A nanobody against an ArsR family regulator, edit by edit

The target is a bacterial DNA-binding transcriptional regulator of the ArsR family: MTDPLSAAAEPNRRRLLQLLASGPQSVTELAGQFPVTRSAISQHLLVLAEAGLVAAEKSGRQRFYRVVPDGLRRLQAEIDRFWTAELDLLVADADELHRAGAHPPPGDPDSHDPDSHDPHSQE

The starting binder is a nanobody of 116 residues: QLQLVESGGGLVQAGGSMRLSCAASGTIFLNVVGWHRQAPGKQRELVAKILLGLTDYDDSVKGRFTISRDNTKNTVYLQMNSLKVEDTAVYYCAALVLGDDLRIYWGQGTQVTVSS

The site is helical and largely hydrophobic, running along the target's Leu72, Leu75, Ile79, Phe82, Trp83 and Leu87, with Arg14, Leu17 and Gln18 joining from earlier in the chain. The binder meets it with its framework and all three variable loops, CDR1 to CDR3. Numbering is sequential along each chain and follows no antibody scheme.

All structures and binding effects here are computed, and only experiments could confirm them. Each round tests an edit on the baseline, the best design so far.

The first round changes the binder's isoleucine 104 to tyrosine, which is predicted to make it worse at holding the target. In CDR3, Ile104 rests against the target's Trp83 and Glu86. The variant has no reliable pose, so crowding by the larger ring is only a guess. Isoleucine stays.

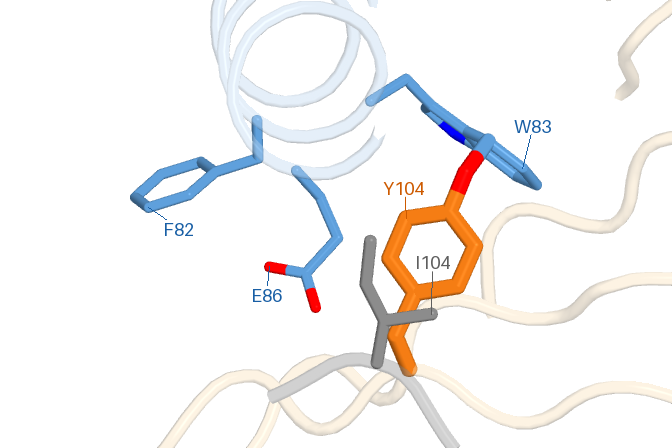
Isoleucine 104 to tyrosine, with the old side chain in gray, the new one in orange, and the target's Phe82, Trp83 and Glu86 in blue. The close-ups each come from a single predicted structure, whose polar contacts are dashed; some don't hold up in repeat predictions, and the text doesn't count them.

Leucine 54 to phenylalanine, in CDR2, seems unfavorable to modelled binding. The leucine lies against the target's Leu72 and Gln76, whereas the variant cannot be placed with confidence. This spot may prefer an aliphatic shape to a flat ring, and the baseline stands.

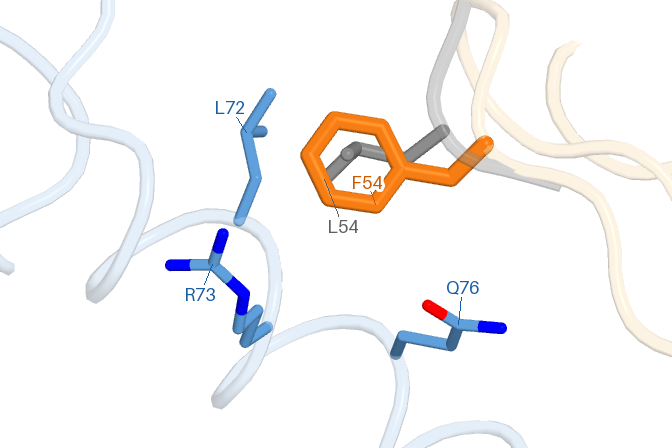
Leucine 54 to phenylalanine, beside the target's Leu72, Arg73 and Gln76.

With phenylalanine 29 to glycine, in CDR1, the binder is expected to bind much as the baseline does. The ring leans on the target's Gln18; glycine only grazes it, and the pose shifts. The ring apparently adds little overall, but a tie is not carried forward.

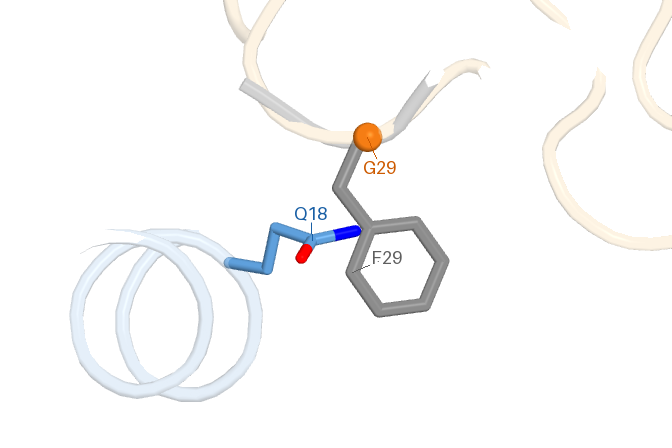
Phenylalanine 29 to glycine, near the target's Gln18.

For valine 32 to threonine, also in CDR1, the computed verdict is neutral. Threonine keeps valine's contacts with the target's Ile79 and Trp83, although the binder's Phe29 leaves the target's Gln18. The similar size and branching of the two side chains probably explain the tie, and valine stays.

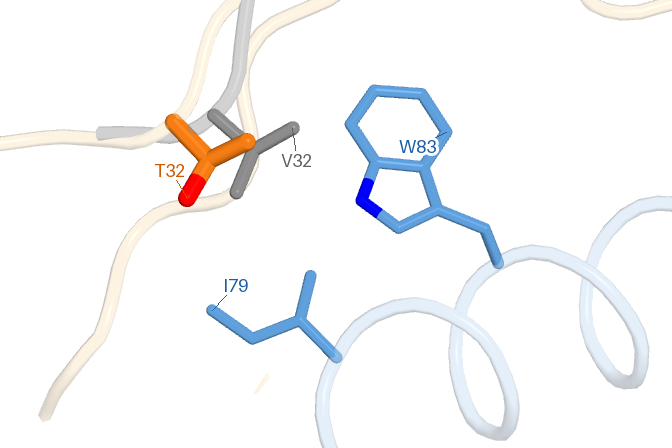
Valine 32 to threonine, with the target's Ile79 and Trp83.

According to the prediction, leucine 51 to tyrosine weakens the binder's hold. This CDR2 leucine sits against the target's Leu75 and Gln76, and no trustworthy pose emerges with tyrosine. A long, rigid ring may not fit so close to the helix, and the edit is dropped.

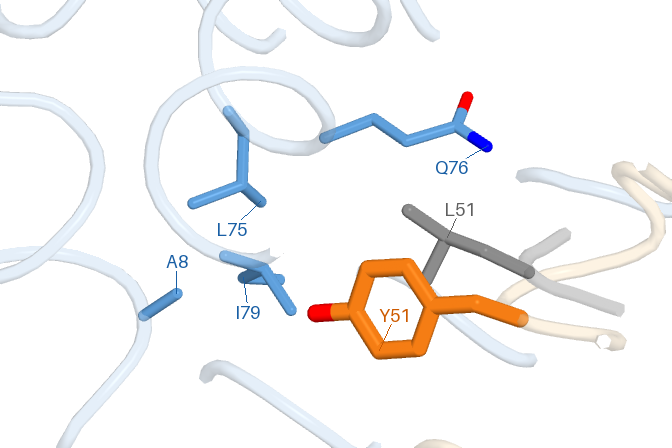
Leucine 51 to tyrosine, among the target's Ala8, Leu75, Gln76 and Ile79.

Placed in the baseline, alanine 95 to leucine appears inconsequential for predicted binding. This CDR3 alanine just brushes the target's Trp83, and leucine makes no consistent contact, though the binder's Ile104 gains the target's Phe82. Extra hydrophobic bulk presumably earns little unless it reaches the target, and alanine stays.

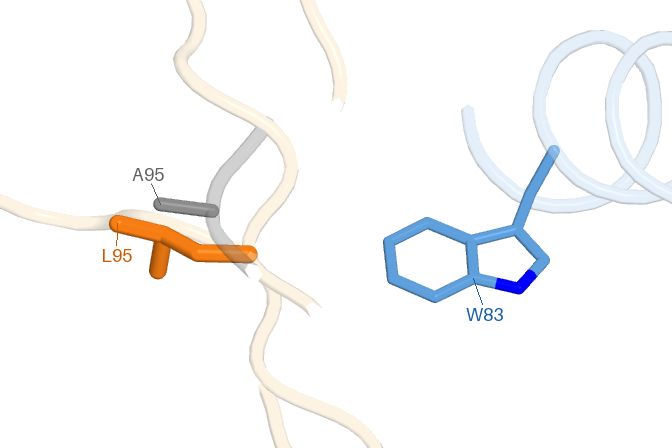
Alanine 95 to leucine, near the target's Trp83.

As for leucine 98 to isoleucine, in CDR3, the variant is modelled to bind about as tightly as the baseline. It keeps the backbone hydrogen bond to the target's Arg14 and the packing against Arg14 and Ile79, and adds Leu5, Ala8 and Leu75. Other contacts form elsewhere, while the binder's Leu96 loses the target's Trp83. A longer list of contacts need not mean a better design, and leucine is retained.

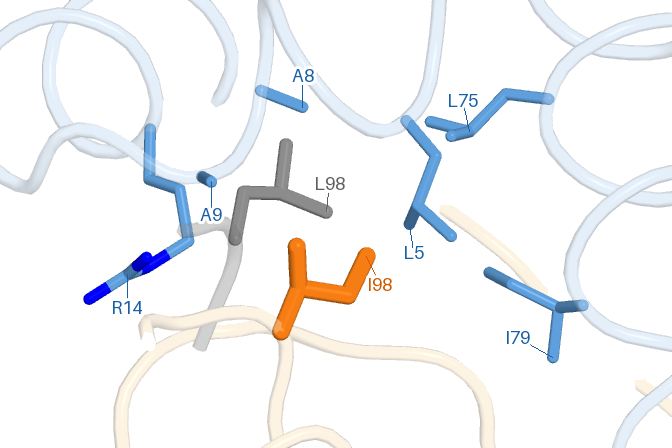
Leucine 98 to isoleucine, with the target's Leu5, Ala8, Arg14, Leu75 and Ile79.

The next round, leucine 102 to histidine in CDR3, is computed to be neutral for binding. Histidine preserves leucine's contact with the target's Phe82 and also reaches Leu5. The position seems to tolerate a more polar side chain, but the baseline is unchanged.

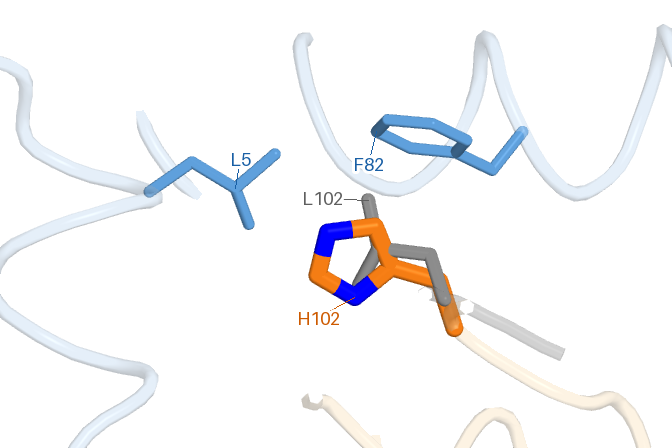
Leucine 102 to histidine, beside the target's Leu5 and Phe82.

Leucine 51 to tryptophan is predicted to leave the binder worse at holding the target. As with tyrosine, leucine's fit against the target's Leu75 and Gln76 gives way to an uncertain pose. Together the two rounds suggest there is too little room for a large aromatic, and leucine remains.

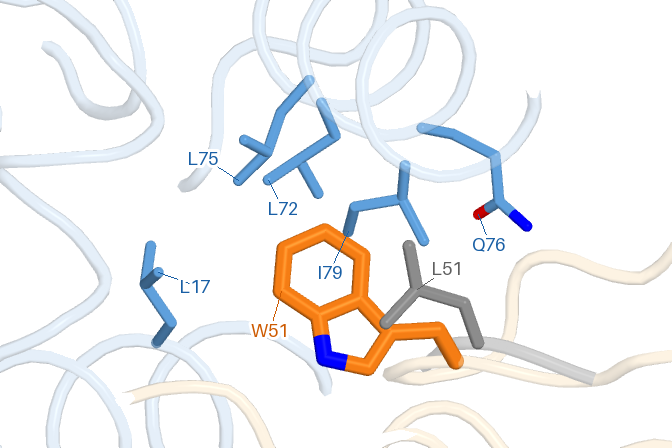
Leucine 51 to tryptophan, among the target's Leu17, Leu72, Leu75, Gln76 and Ile79.

It seems from the modelling that valine 32 to alanine favors binding. Valine touches the target's Ile79 and Trp83, and alanine only Ile79. In CDR2, however, Lys49 now reaches the target's Gln76, and Leu51 its Leu72. Since the valine-sized threonine made no difference, a smaller residue plausibly lets the neighbouring loop settle closer. Ala32 joins the baseline.

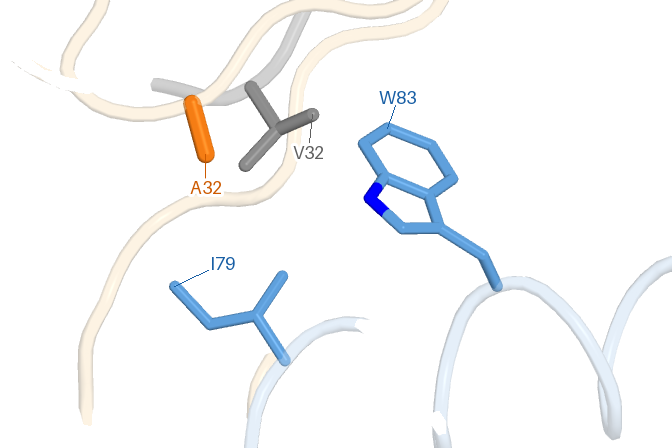
Valine 32 to alanine, with the target's Ile79 and Trp83.

With leucine 102 to threonine, the binder is predicted to bind more tightly. In the current baseline, leucine touches the target's Leu5 and Phe82. Threonine keeps only Phe82, while the binder's Leu98 picks up the target's Leu5 and stops packing against Arg14. The shorter side chain may make room for Leu98 in a way the larger histidine would not. Thr102 is carried forward.

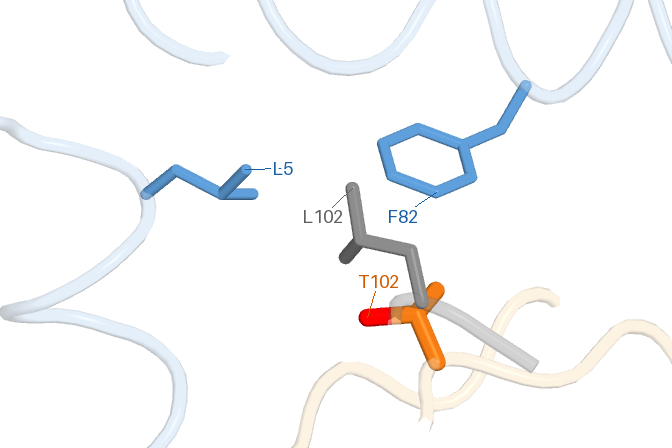
Leucine 102 to threonine, beside the target's Leu5 and Phe82.

For leucine 96 to methionine, in CDR3, the computed verdict is strongly destabilizing for binding. Both residues contact the target's Ile79, Phe82 and Trp83, so local contacts do not explain it. Farther away, the binder's Asn31 and Asn71 lose hydrogen bonds to the target's backbone at Arg14 and Gln18, respectively, and its Leu52 leaves the target's Ala21. Methionine may subtly change how the whole binder sits, and it is not kept.

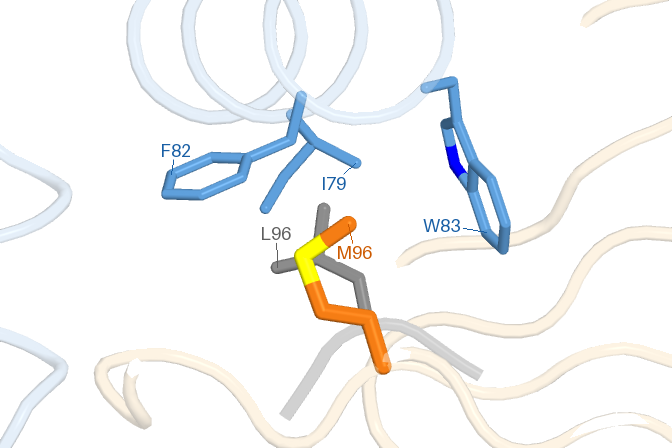
Leucine 96 to methionine, with the target's Ile79, Phe82 and Trp83.

According to the prediction, leucine 98 to valine makes the binder far worse at holding the target. By now leucine spans the target's Leu5, Ala8, Ala9 and Ile79 and makes its backbone hydrogen bond to Arg14. Valine retains only Leu5 and Ala9, the pose moves, and the binder's Asn31 also loses its bond to the target's Arg14. Isoleucine branches the same way and was tolerated on an earlier baseline, so valine's shorter reach is the likelier cause. Leucine stays.

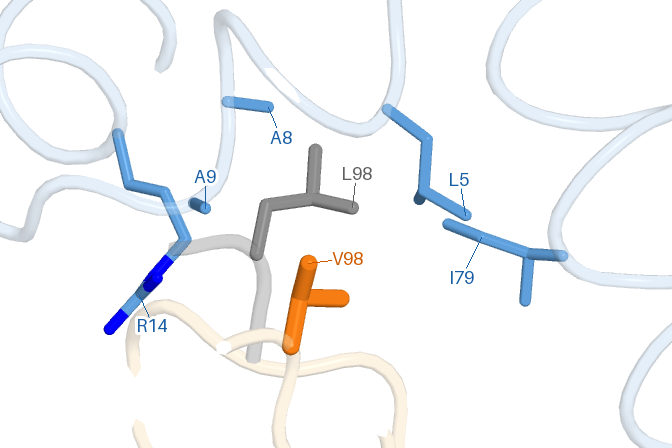
Leucine 98 to valine, among the target's Leu5, Ala8, Ala9, Arg14 and Ile79.

Leucine 52 to methionine, in CDR2, appears to matter little to computed binding. Methionine holds the target's Leu17 and Leu72 but not Ala21, and the binder's Asn71 loses hydrogen bonds to the target's Ser22 and Gln18 backbone. The contacts do not reveal why these losses cost so little. The baseline keeps leucine.

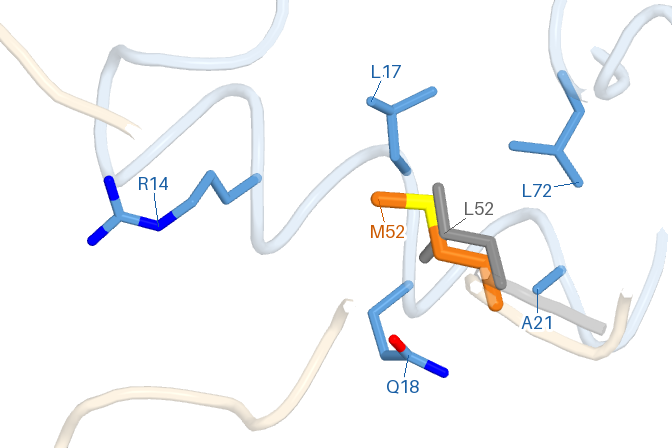
Leucine 52 to methionine, near the target's Leu17, Gln18, Ala21 and Leu72.

As for phenylalanine 29 to proline, the variant is expected to bind the target more tightly. In this baseline phenylalanine lies on the target's Arg15. Proline instead meets Arg14 and Gln18, and the binder's framework residue Asn74 gains a hydrogen bond to that glutamine. Glycine brought no gain earlier, so proline's compact packing or its stiffening of the loop may matter more than removing the aromatic ring. Pro29 enters the baseline.

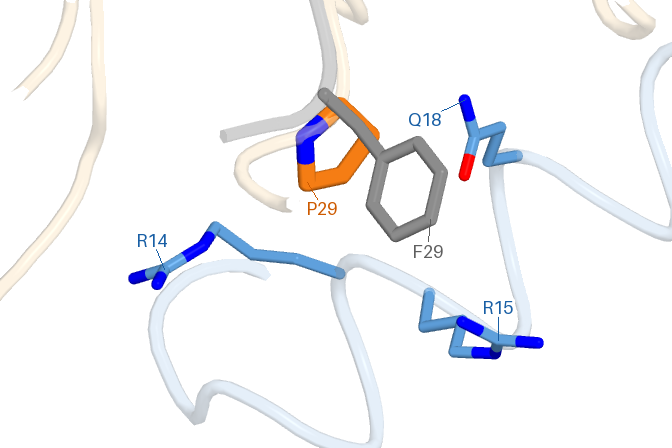
Phenylalanine 29 to proline, with the target's Arg14, Arg15 and Gln18.

Leucine 54 to glycine is computed to be strongly destabilizing for binding. Leucine now covers the target's Leu72, Arg73 and Gln76, and without its side chain there is no dependable pose. Taken with the phenylalanine result, this suggests a need for a medium-sized aliphatic residue. The edit is set aside.

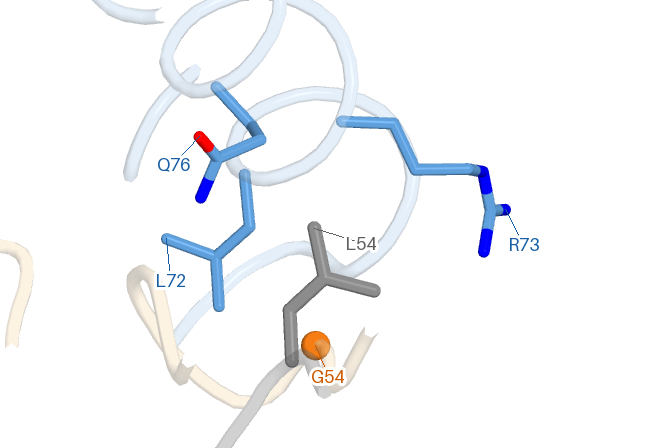
Leucine 54 to glycine, laid onto the earlier design's pose beside the target's Leu72, Arg73 and Gln76.

The best design of the series carries Pro29, Ala32 and Thr102, and is predicted to bind far better than the start: QLQLVESGGGLVQAGGSMRLSCAASGTIPLNAVGWHRQAPGKQRELVAKILLGLTDYDDSVKGRFTISRDNTKNTVYLQMNSLKVEDTAVYYCAALVLGDDTRIYWGQGTQVTVSS

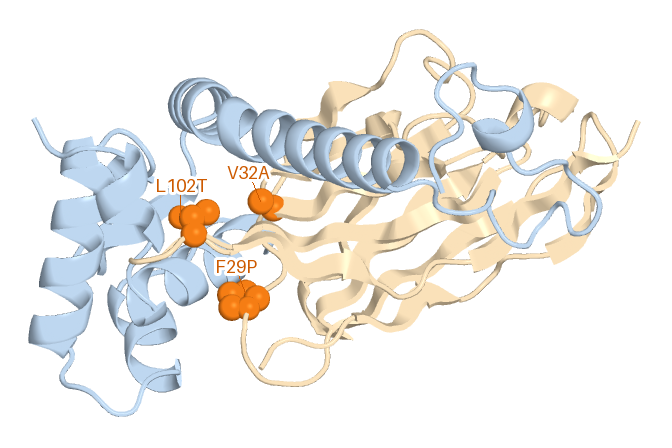
The whole final complex, with the target in pale blue, the binder in pale orange, and side chains that differ from the start as orange spheres.

The predictions favor a binder that covers this target's hydrophobic helical surface with closely fitted aliphatic side chains. In the confidently modelled final interface, the binder's Leu51, Leu52 and Leu54 gather around the target's Leu72, its Leu96 and Ile104 meet the target's Phe82 and Trp83, and its Leu98 bridges the target's N-terminal residues and Ile79. The framework's His36 and Trp106 extend the patch toward the target's Leu87 and Leu90. Polar contacts, not edited here, include a salt bridge from the binder's Lys49 to the target's Asp80 and hydrogen bonds from its Asn31, Asn71 and Asn74 to the target helix bearing Arg14 and Gln18.

Around that core, the predictions favor compact binder residues: proline at 29, alanine at 32 and threonine at 102. They tolerate methionine at 52 and isoleucine at 98. They disfavor the aromatics tried at 51, 54 and 104, and most strongly disfavor glycine at 54, methionine at 96 and valine at 98.